# Nanobody edits against a Cytobacillus phage tail terminator

The target was a phage tail terminator family protein from Cytobacillus, possibly a single domain of it.

Target sequence: MITYKDIKLAINSKLINKFNIEVNSNDVKEGFIRPSFFVSLDNIAPSSTVDQVEKSLTVRINYFPTDKDNFSLELLDIQEQLENLFNLKLEVLDRLINIDEVNALTTDGVLEFSFDISFYDGKEEIDYPLMHELDYEKG

Starting nanobody, numbered sequentially along the chain: EVQLVESGGGLVQAGESLRLSCAASGSISDFLQVGWYRQPPGKQREGVAAINYNGGTNYAESVKGRFAISKANAKNTVYLQMNSLRPEDTAVYYCKVLYVDFDYWGQGTQVTVSS

Structure prediction before any mutation:
């Protein structure tokens, strides 16, 4: 079963391995250094069936450039690298999850790179004797 | 939740050394990055050194060659060895950890370097 923590770990790990710069959560409100990434998960929309949970969310990666006043080429370069790094699939706990709706926007010298993921995951199994009988009856 | 406790700060003379420690309540093998930051009197907090889970390190230019960051996974502790200390190194030093989904900060330890 994939948790939101597993997803954030996968994102943060890829950023650290590729860029070797500081990666921060949304909880860092001041004192961050440049350049740096901030990673958040947003638009979380779980739903459930009897056997599965569908998880859907947006990954947001904000990049604060080295020079807050001279950034345009740096941000284009970082955007291209992010597009390559988060190309089509995200690996989380040995699963490959499709990446959709990739967007990039620069506002006030900050690059916001975002994409959507959705996937189905199983509910935690309860070990009752009757569970085997239910599997048999599906037959 | 991760709890961080810095120690090893104090008053020293210029040219002396200190070693700061950041002890963690969780397993530091799960930390993606550990960093040391400092806030000099009347100045903004600034990054000093960082170590990634894969062992990669980076340093602020002002401390290269004098400071060394390291970790001991078995002790759940990250260290900052500070050599050849200067008065401008005077600051409150903070440990910061990127743990999976959150950044965690220690409360800070004061380092004062007299001329």

All structures and binding outcomes here came from computed predictions, and none was measured.

## The CDR3 and CDR2 loops

The first mutant carried glycine in place of Val100, serine in place of Asp101, glutamate in place of Phe102 and threonine in place of Asp103, all in CDR3. Following these edits, predicted binding to the target was enhanced, and the mutant became the best design so far.

Gly100 kept the backbone hydrogen bond to the target's Asn12 but gave up valine's packing on Lys5. Ser101, like the aspartate, lay against the target's Lys5 and Lys8. Where Phe102 had rested on the target's Asp27, Glu102 formed a salt bridge with Lys5. Thr103 now packed on Asp27, leaving behind the aspartate's hydrogen bonds to Ser25. The new charge pairing may have helped, but the edits came together and none could take the credit alone.

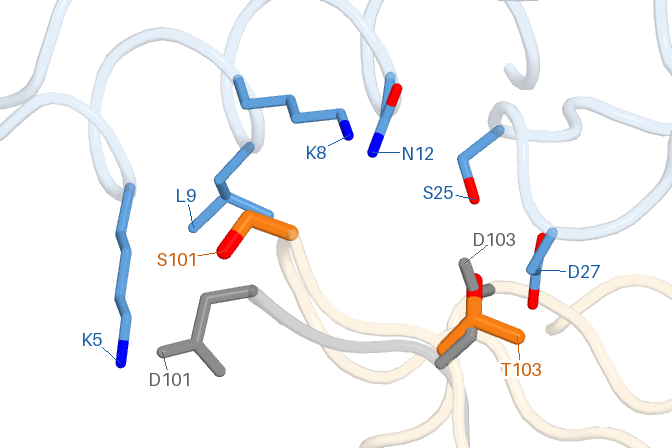
Serine in place of Asp101 and threonine in place of Asp103 near the target's Lys5, Lys8, Ser25 and Asp27, with the old binder laid onto the new pose (old side chains gray, new ones orange, target residues blue). Dashes in these pictures mark polar contacts in a single prediction; some don't hold up in repeat predictions, and the text doesn't count them.

The next mutant had alanine in place of Gly56 in CDR2. Following this edit, the modelled complex showed essentially unchanged binding, and the edit was not kept. The added methyl group turned a glancing touch on the target's Asn20 into packing, while the binder's Asn52 lost its hydrogen bond to that same residue. The two changes may have cancelled out.

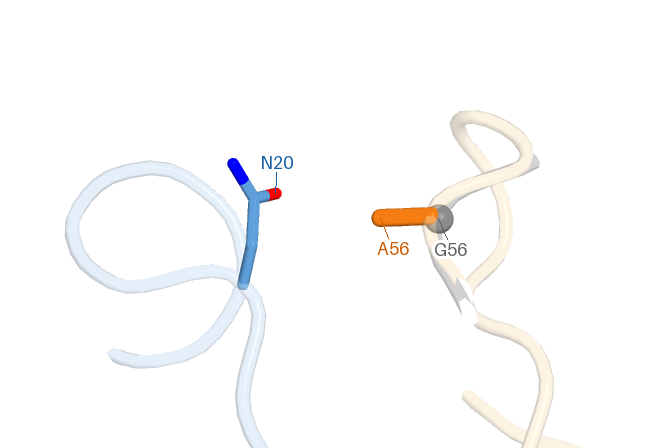
Alanine in place of Gly56, beside the target's Asn20.

Lysine in place of Gln33, leucine in place of Gly56, and glutamine in place of both Lys96 and Ser101 were then tried together. In comparison to the best design so far, this mutant showed a large loss of predicted affinity and was discarded.

It could not be placed on the target with confidence, so only the old contacts offered clues. Gln33 had hydrogen-bonded to the backbone of the target's Ile21 and Val23, and Lys96 had made a salt bridge with Glu22 and a hydrogen bond to Asn24. Disturbing both polar anchors was a plausible cause, though the larger side chains at binder positions 56 and 101 could also have contributed.

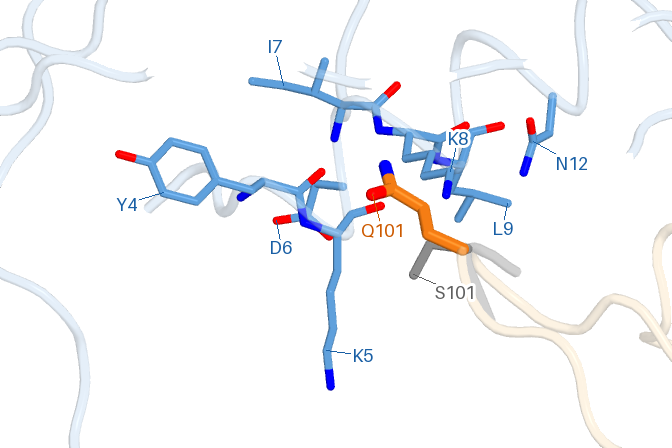
Glutamine in place of Ser101 near the target's Lys5, Lys8, Leu9 and Asn12, with the mutant laid onto the earlier design's pose.

## Binder position 50 and the target's helical face

One mutant put tyrosine in place of Ala50 in CDR2. On the matter of this edit, predicted binding improved greatly, making this the best design so far.

Alanine had only grazed the target's Glu22 and Ile33. Tyrosine packed against both, reached Ile21 and hydrogen-bonded to the backbone of Glu22. In the framework, Tyr37 gained contact with the target's Phe32, and Ala60 with its Ile33. The ring appeared to fill an underused space along the target loop, providing a broad surface for the isoleucines and a polar tip for the backbone.

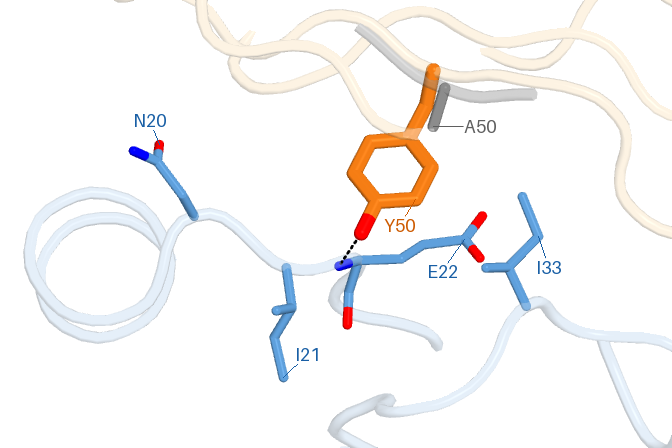
Tyrosine in place of Ala50, among the target's Asn20, Ile21, Glu22 and Ile33.

Another mutant combined phenylalanine in place of Tyr50, leucine in place of Tyr53, threonine in place of Leu98 and glycine in place of Ser101. Following these edits, predicted binding to the target was sharply reduced, and none was kept.

Phe50 preserved the ring's packing but lacked the hydroxyl to bond with the target's Glu22 backbone. Leu53 lost tyrosine's packing on the target's Ile16 and its hydrogen bond to Asn17. Thr98 no longer packed on the target's Asn12, and the binder's Gly100 lost its bond to that residue too. Gly101 made only faint contact. With so much loosened at once, the cost of the missing hydroxyl could not be separated out.

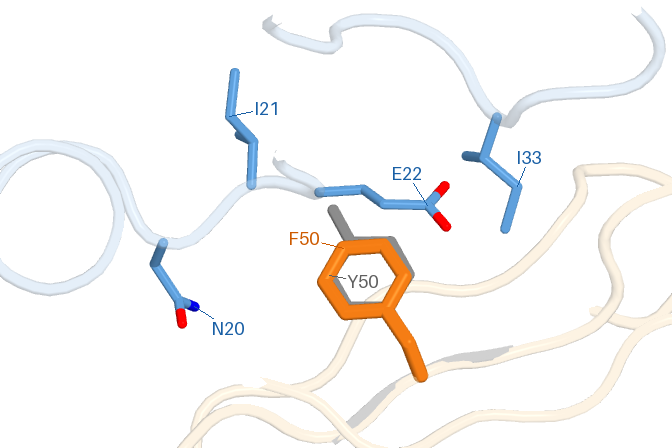
Phenylalanine in place of Tyr50, near the target's Ile21, Glu22 and Ile33.

In CDR1, valine was tried in place of Leu32. Following this edit, the modelled complex showed severely impaired binding, so leucine stayed. Leucine had spanned Leu9, Asn12 and Ile16 on the target's helical face, whereas valine reached only Ile16. Hydrophobic character alone was evidently not enough, and the position seemed to need leucine's reach.

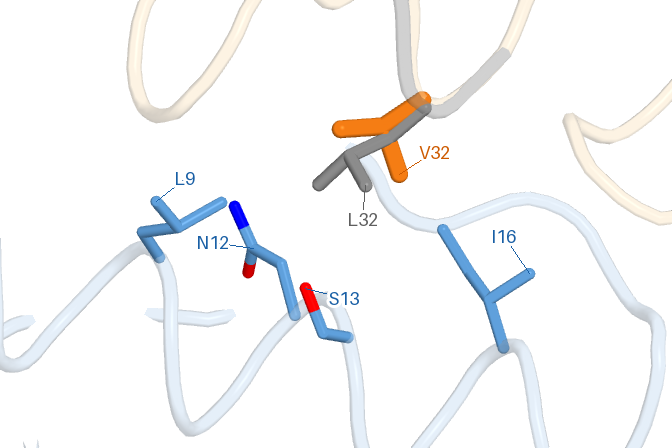
Valine in place of Leu32, facing the target's Leu9, Asn12, Ser13 and Ile16.

Valine was also tried in place of Ser101 in CDR3. In comparison to the best design so far, this mutant showed a steep loss of predicted affinity and was dropped.

Val101 kept the contacts with the target's Lys5 and Lys8 and added Leu9. Elsewhere, however, the binder's Leu32, Tyr37 and Ala60 lost packing on the target's Asn12, Glu22 and Ile33, respectively. A branched side chain pressed against the helix may have shifted the whole binder, costing more than the local contact gained.

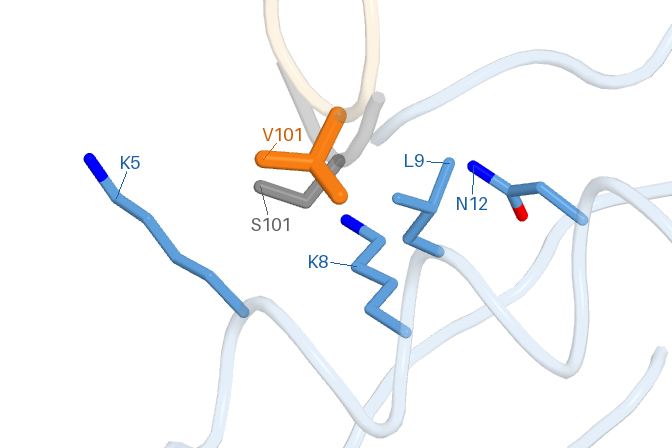
Valine in place of Ser101, against the target's Lys5, Lys8, Leu9 and Asn12.

## The CDR1 and CDR2 loops

A further mutant had serine in place of Asp30 in CDR1. On the matter of this edit, predicted binding was largely unaffected, and aspartate was retained. Neither side chain touched the target consistently, which probably explained why removing the charge mattered so little. The binder's Ala60 slipped off the target's Ile33 without evident cost.

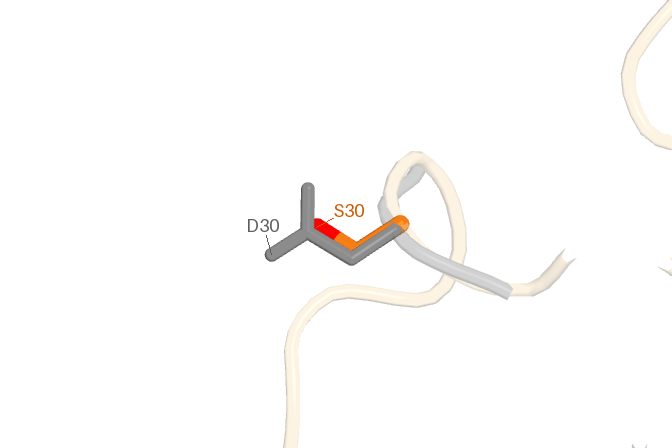
Serine in place of Asp30, with no target residue close enough to be drawn.

Aspartate was then put in place of Gly55 in CDR2. Following this edit, predicted binding to the target was essentially unaltered, and the edit was not carried forward. The position made no lasting contact before or after, so the new carboxylate presumably faced solvent.

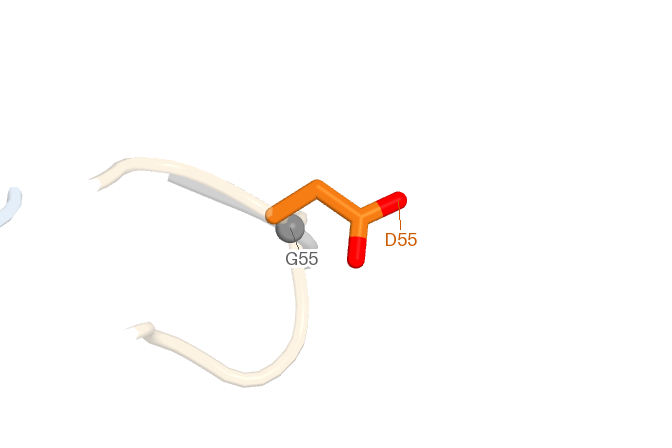
Aspartate in place of Gly55, with no target residue near enough to show.

The next mutant carried threonine in place of Tyr50. Following this edit, the modelled complex showed impaired binding, and tyrosine stayed. Threonine still packed on the target's Glu22 but lost Ile21, Ile33 and the backbone hydrogen bond. The framework contacts that had arrived with tyrosine also disappeared. A hydroxyl on a short side chain apparently could not substitute for one at the end of a ring.

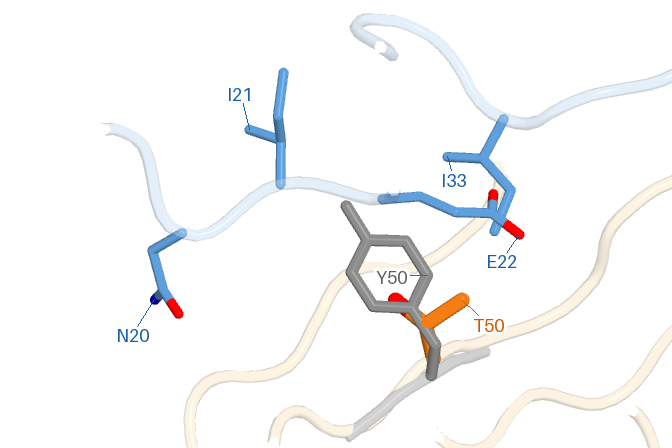
Threonine in place of Tyr50, near the target's Ile21, Glu22 and Ile33.

## Along CDR3

Glycine in place of Ser101 was now tried alone. In comparison to the best design so far, this mutant showed no real change in predicted affinity, and serine was kept. Glycine merely brushed the target's Lys5, Lys8, Leu9 and Asn12, so serine's packing seemed dispensable. Set beside the valine result, this suggested that staying small mattered most here. It also made glycine an unlikely sole cause of the loss in the earlier mutant that included it.

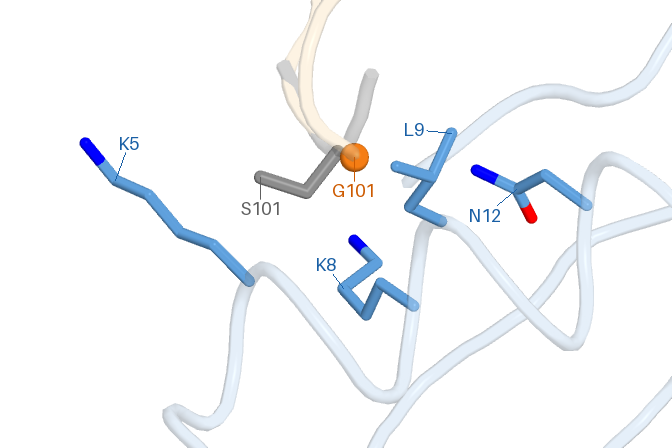
Glycine in place of Ser101, near the target's Lys5, Lys8, Leu9 and Asn12.

Another mutant restored aspartate in place of Thr103. On the matter of this reversal, predicted binding suffered, and threonine remained. Aspartate regained hydrogen bonds to the target's Ser25 but abandoned the packing on Asp27, and the binder's Trp105 lost its hydrogen bond to Asp27 as well. A negative charge may have been unwelcome so near the target's own carboxylate, despite the recovered bonds.

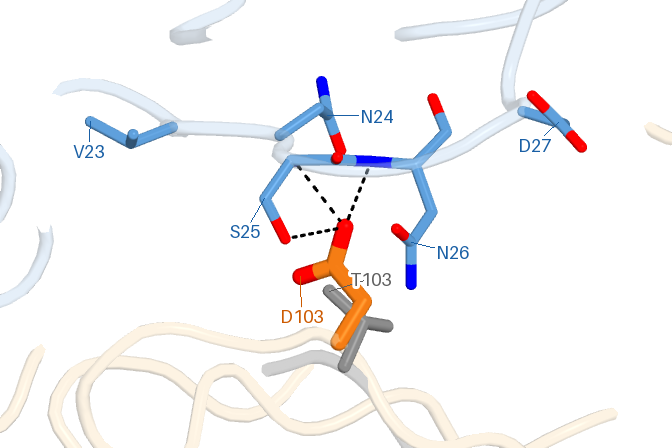
Aspartate in place of Thr103, beside the target's Asn24, Ser25 and Asp27.

Aspartate was next tried in place of Tyr99. Following this edit, predicted binding to the target was enhanced, and the mutant became the best design so far.

Neither residue held a stable contact with the target. Around the edit, the binder's Leu32 gained packing on the target's Ser13 and Glu102 on Lys5, while Ser101 lost Lys8. These shifts did not clearly explain the gain. A change in loop shape was possible, as was longer-range attraction to the target's lysines.

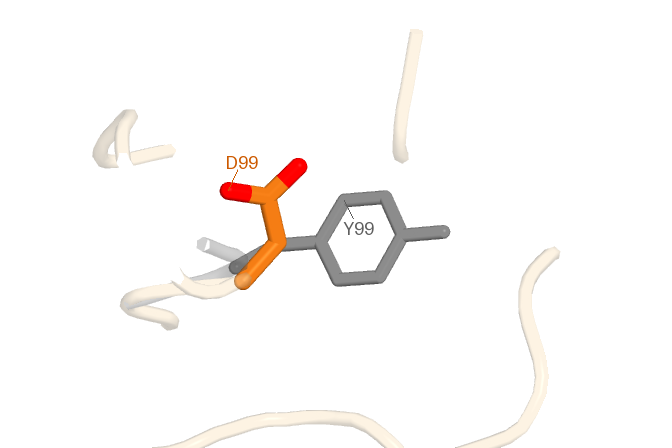
Aspartate in place of Tyr99, with no target residue within drawing range.

Arginine in place of Lys96 came next. Following this edit, the modelled complex showed about the same binding, and lysine was kept. Arginine preserved the salt bridge to the target's Glu22 and the hydrogen bond to Asn24. It added a salt bridge to Asp27, a bond to the Val23 backbone and packing on Val28. The richer network brought no predicted benefit, perhaps because lysine already supplied the charge pairing that mattered.

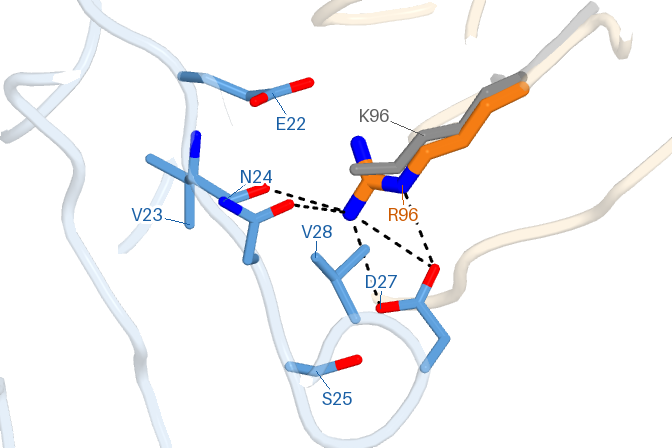
Arginine in place of Lys96, among the target's Glu22, Val23, Asn24, Asp27 and Val28.

## Across the binding face

One mutant brought together alanine in place of Tyr50, phenylalanine in place of Ser101, leucine in place of Glu102 and aspartate in place of Thr103. In comparison to the best design so far, it showed a large loss of predicted affinity and was set aside.

Ala50 and Leu102 made no sustained contact. Phe101 lay on the target's Lys5 and Lys8, and Asp103 traded packing on Asp27 for a bond to the Ser25 backbone. The framework's Tyr37, Gln44 and Arg45 lost contacts with the target's Val28, Glu30 and Asp27, while CDR2 gained hydrogen bonds to Asn17 and Asn20. Both reversions had been the weaker choice in single-edit comparisons, so the loss could not be pinned on the new hydrophobic residues.

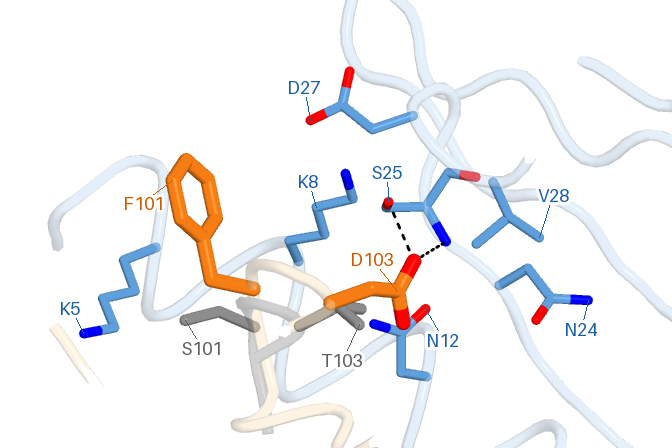
Phenylalanine in place of Ser101 and aspartate in place of Thr103, near the target's Lys5, Lys8, Ser25 and Asp27.

Another combined isoleucine in place of Leu32, leucine in place of Gln33, serine in place of Thr57 and isoleucine in place of Thr103. On the matter of these edits, predicted binding suffered, and they were not kept.

Ile32 held the target's Asn12 and Ile16 but lost Leu9 and Ser13, echoing valine's shortfall. Leu33 kept glutamine's packing, yet its side chain could not hydrogen-bond to the target's Ile21 and Val23 backbone. Ser57 just reached the target's Asn20, and Ile103 packed on its Asn24 and Asp27. The CDR1 losses seemed the likeliest cause, although neither edit was tested alone.

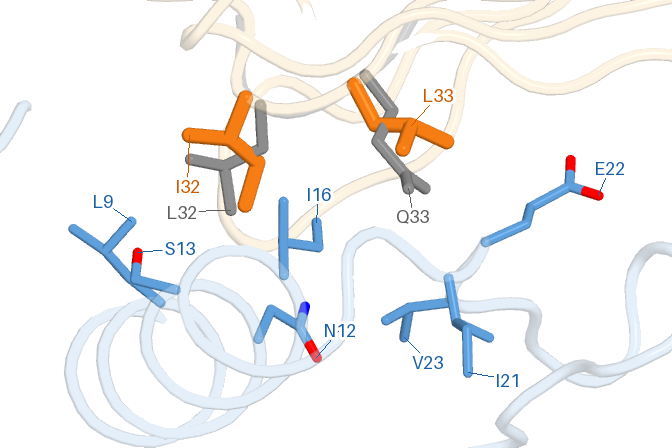
Isoleucine in place of Leu32 and leucine in place of Gln33, facing the target's Leu9, Ser13, Ile16, Ile21 and Val23.

## What this target wants

The best design overall carried Tyr50, Asp99, Gly100, Ser101, Glu102 and Thr103. Its interface was modelled with confidence, and it was predicted to bind far better than the starting nanobody.

Final sequence: EVQLVESGGGLVQAGESLRLSCAASGSISDFLQVGWYRQPPGKQREGVAYINYNGGTNYAESVKGRFAISKANAKNTVYLQMNSLRPEDTAVYYCKVLDGSETYWGQGTQVTVSS

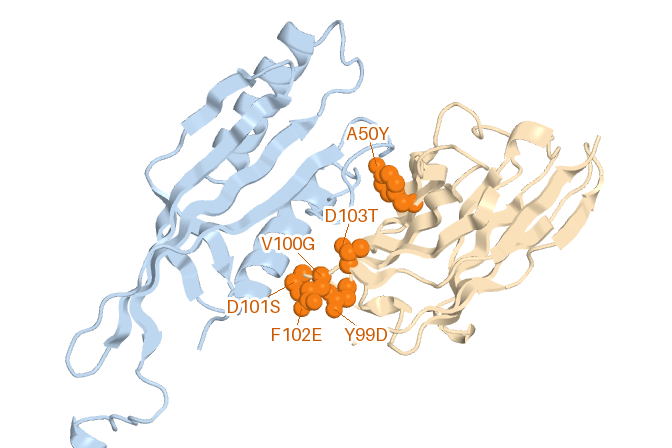
The whole final complex, with the target pale blue, the binder pale orange and the side chains that differ from the start as orange spheres.

On the target's helical face, the predictions favored leucine at binder position 32, long enough to span Leu9 to Ile16, and serine or glycine at position 101, beside Lys5. On the adjoining loop, they favored tyrosine at binder position 50, covering the target's Ile21, Glu22 and Ile33 and bonding to its backbone. Neutral threonine was preferred to aspartate at position 103, next to the target's Asp27, and either lysine or arginine at position 96 paired with its Glu22.

The binder's Gln33, Tyr53 and Gly100 supplied further hydrogen bonds, though none was isolated by a single edit. The framework's Tyr37, Gln44, Arg45 and Trp105 also held the target loop. Aspartate was favored over tyrosine at binder position 99 without direct contact, while the edits at 30, 55 and 56 made little difference.

The predictions argued against shortening the side chains at binder positions 32 and 50, adding branched bulk at 101, or placing a negative charge at 103. They favored side chains of the right reach and size for each spot over those that simply made more contacts.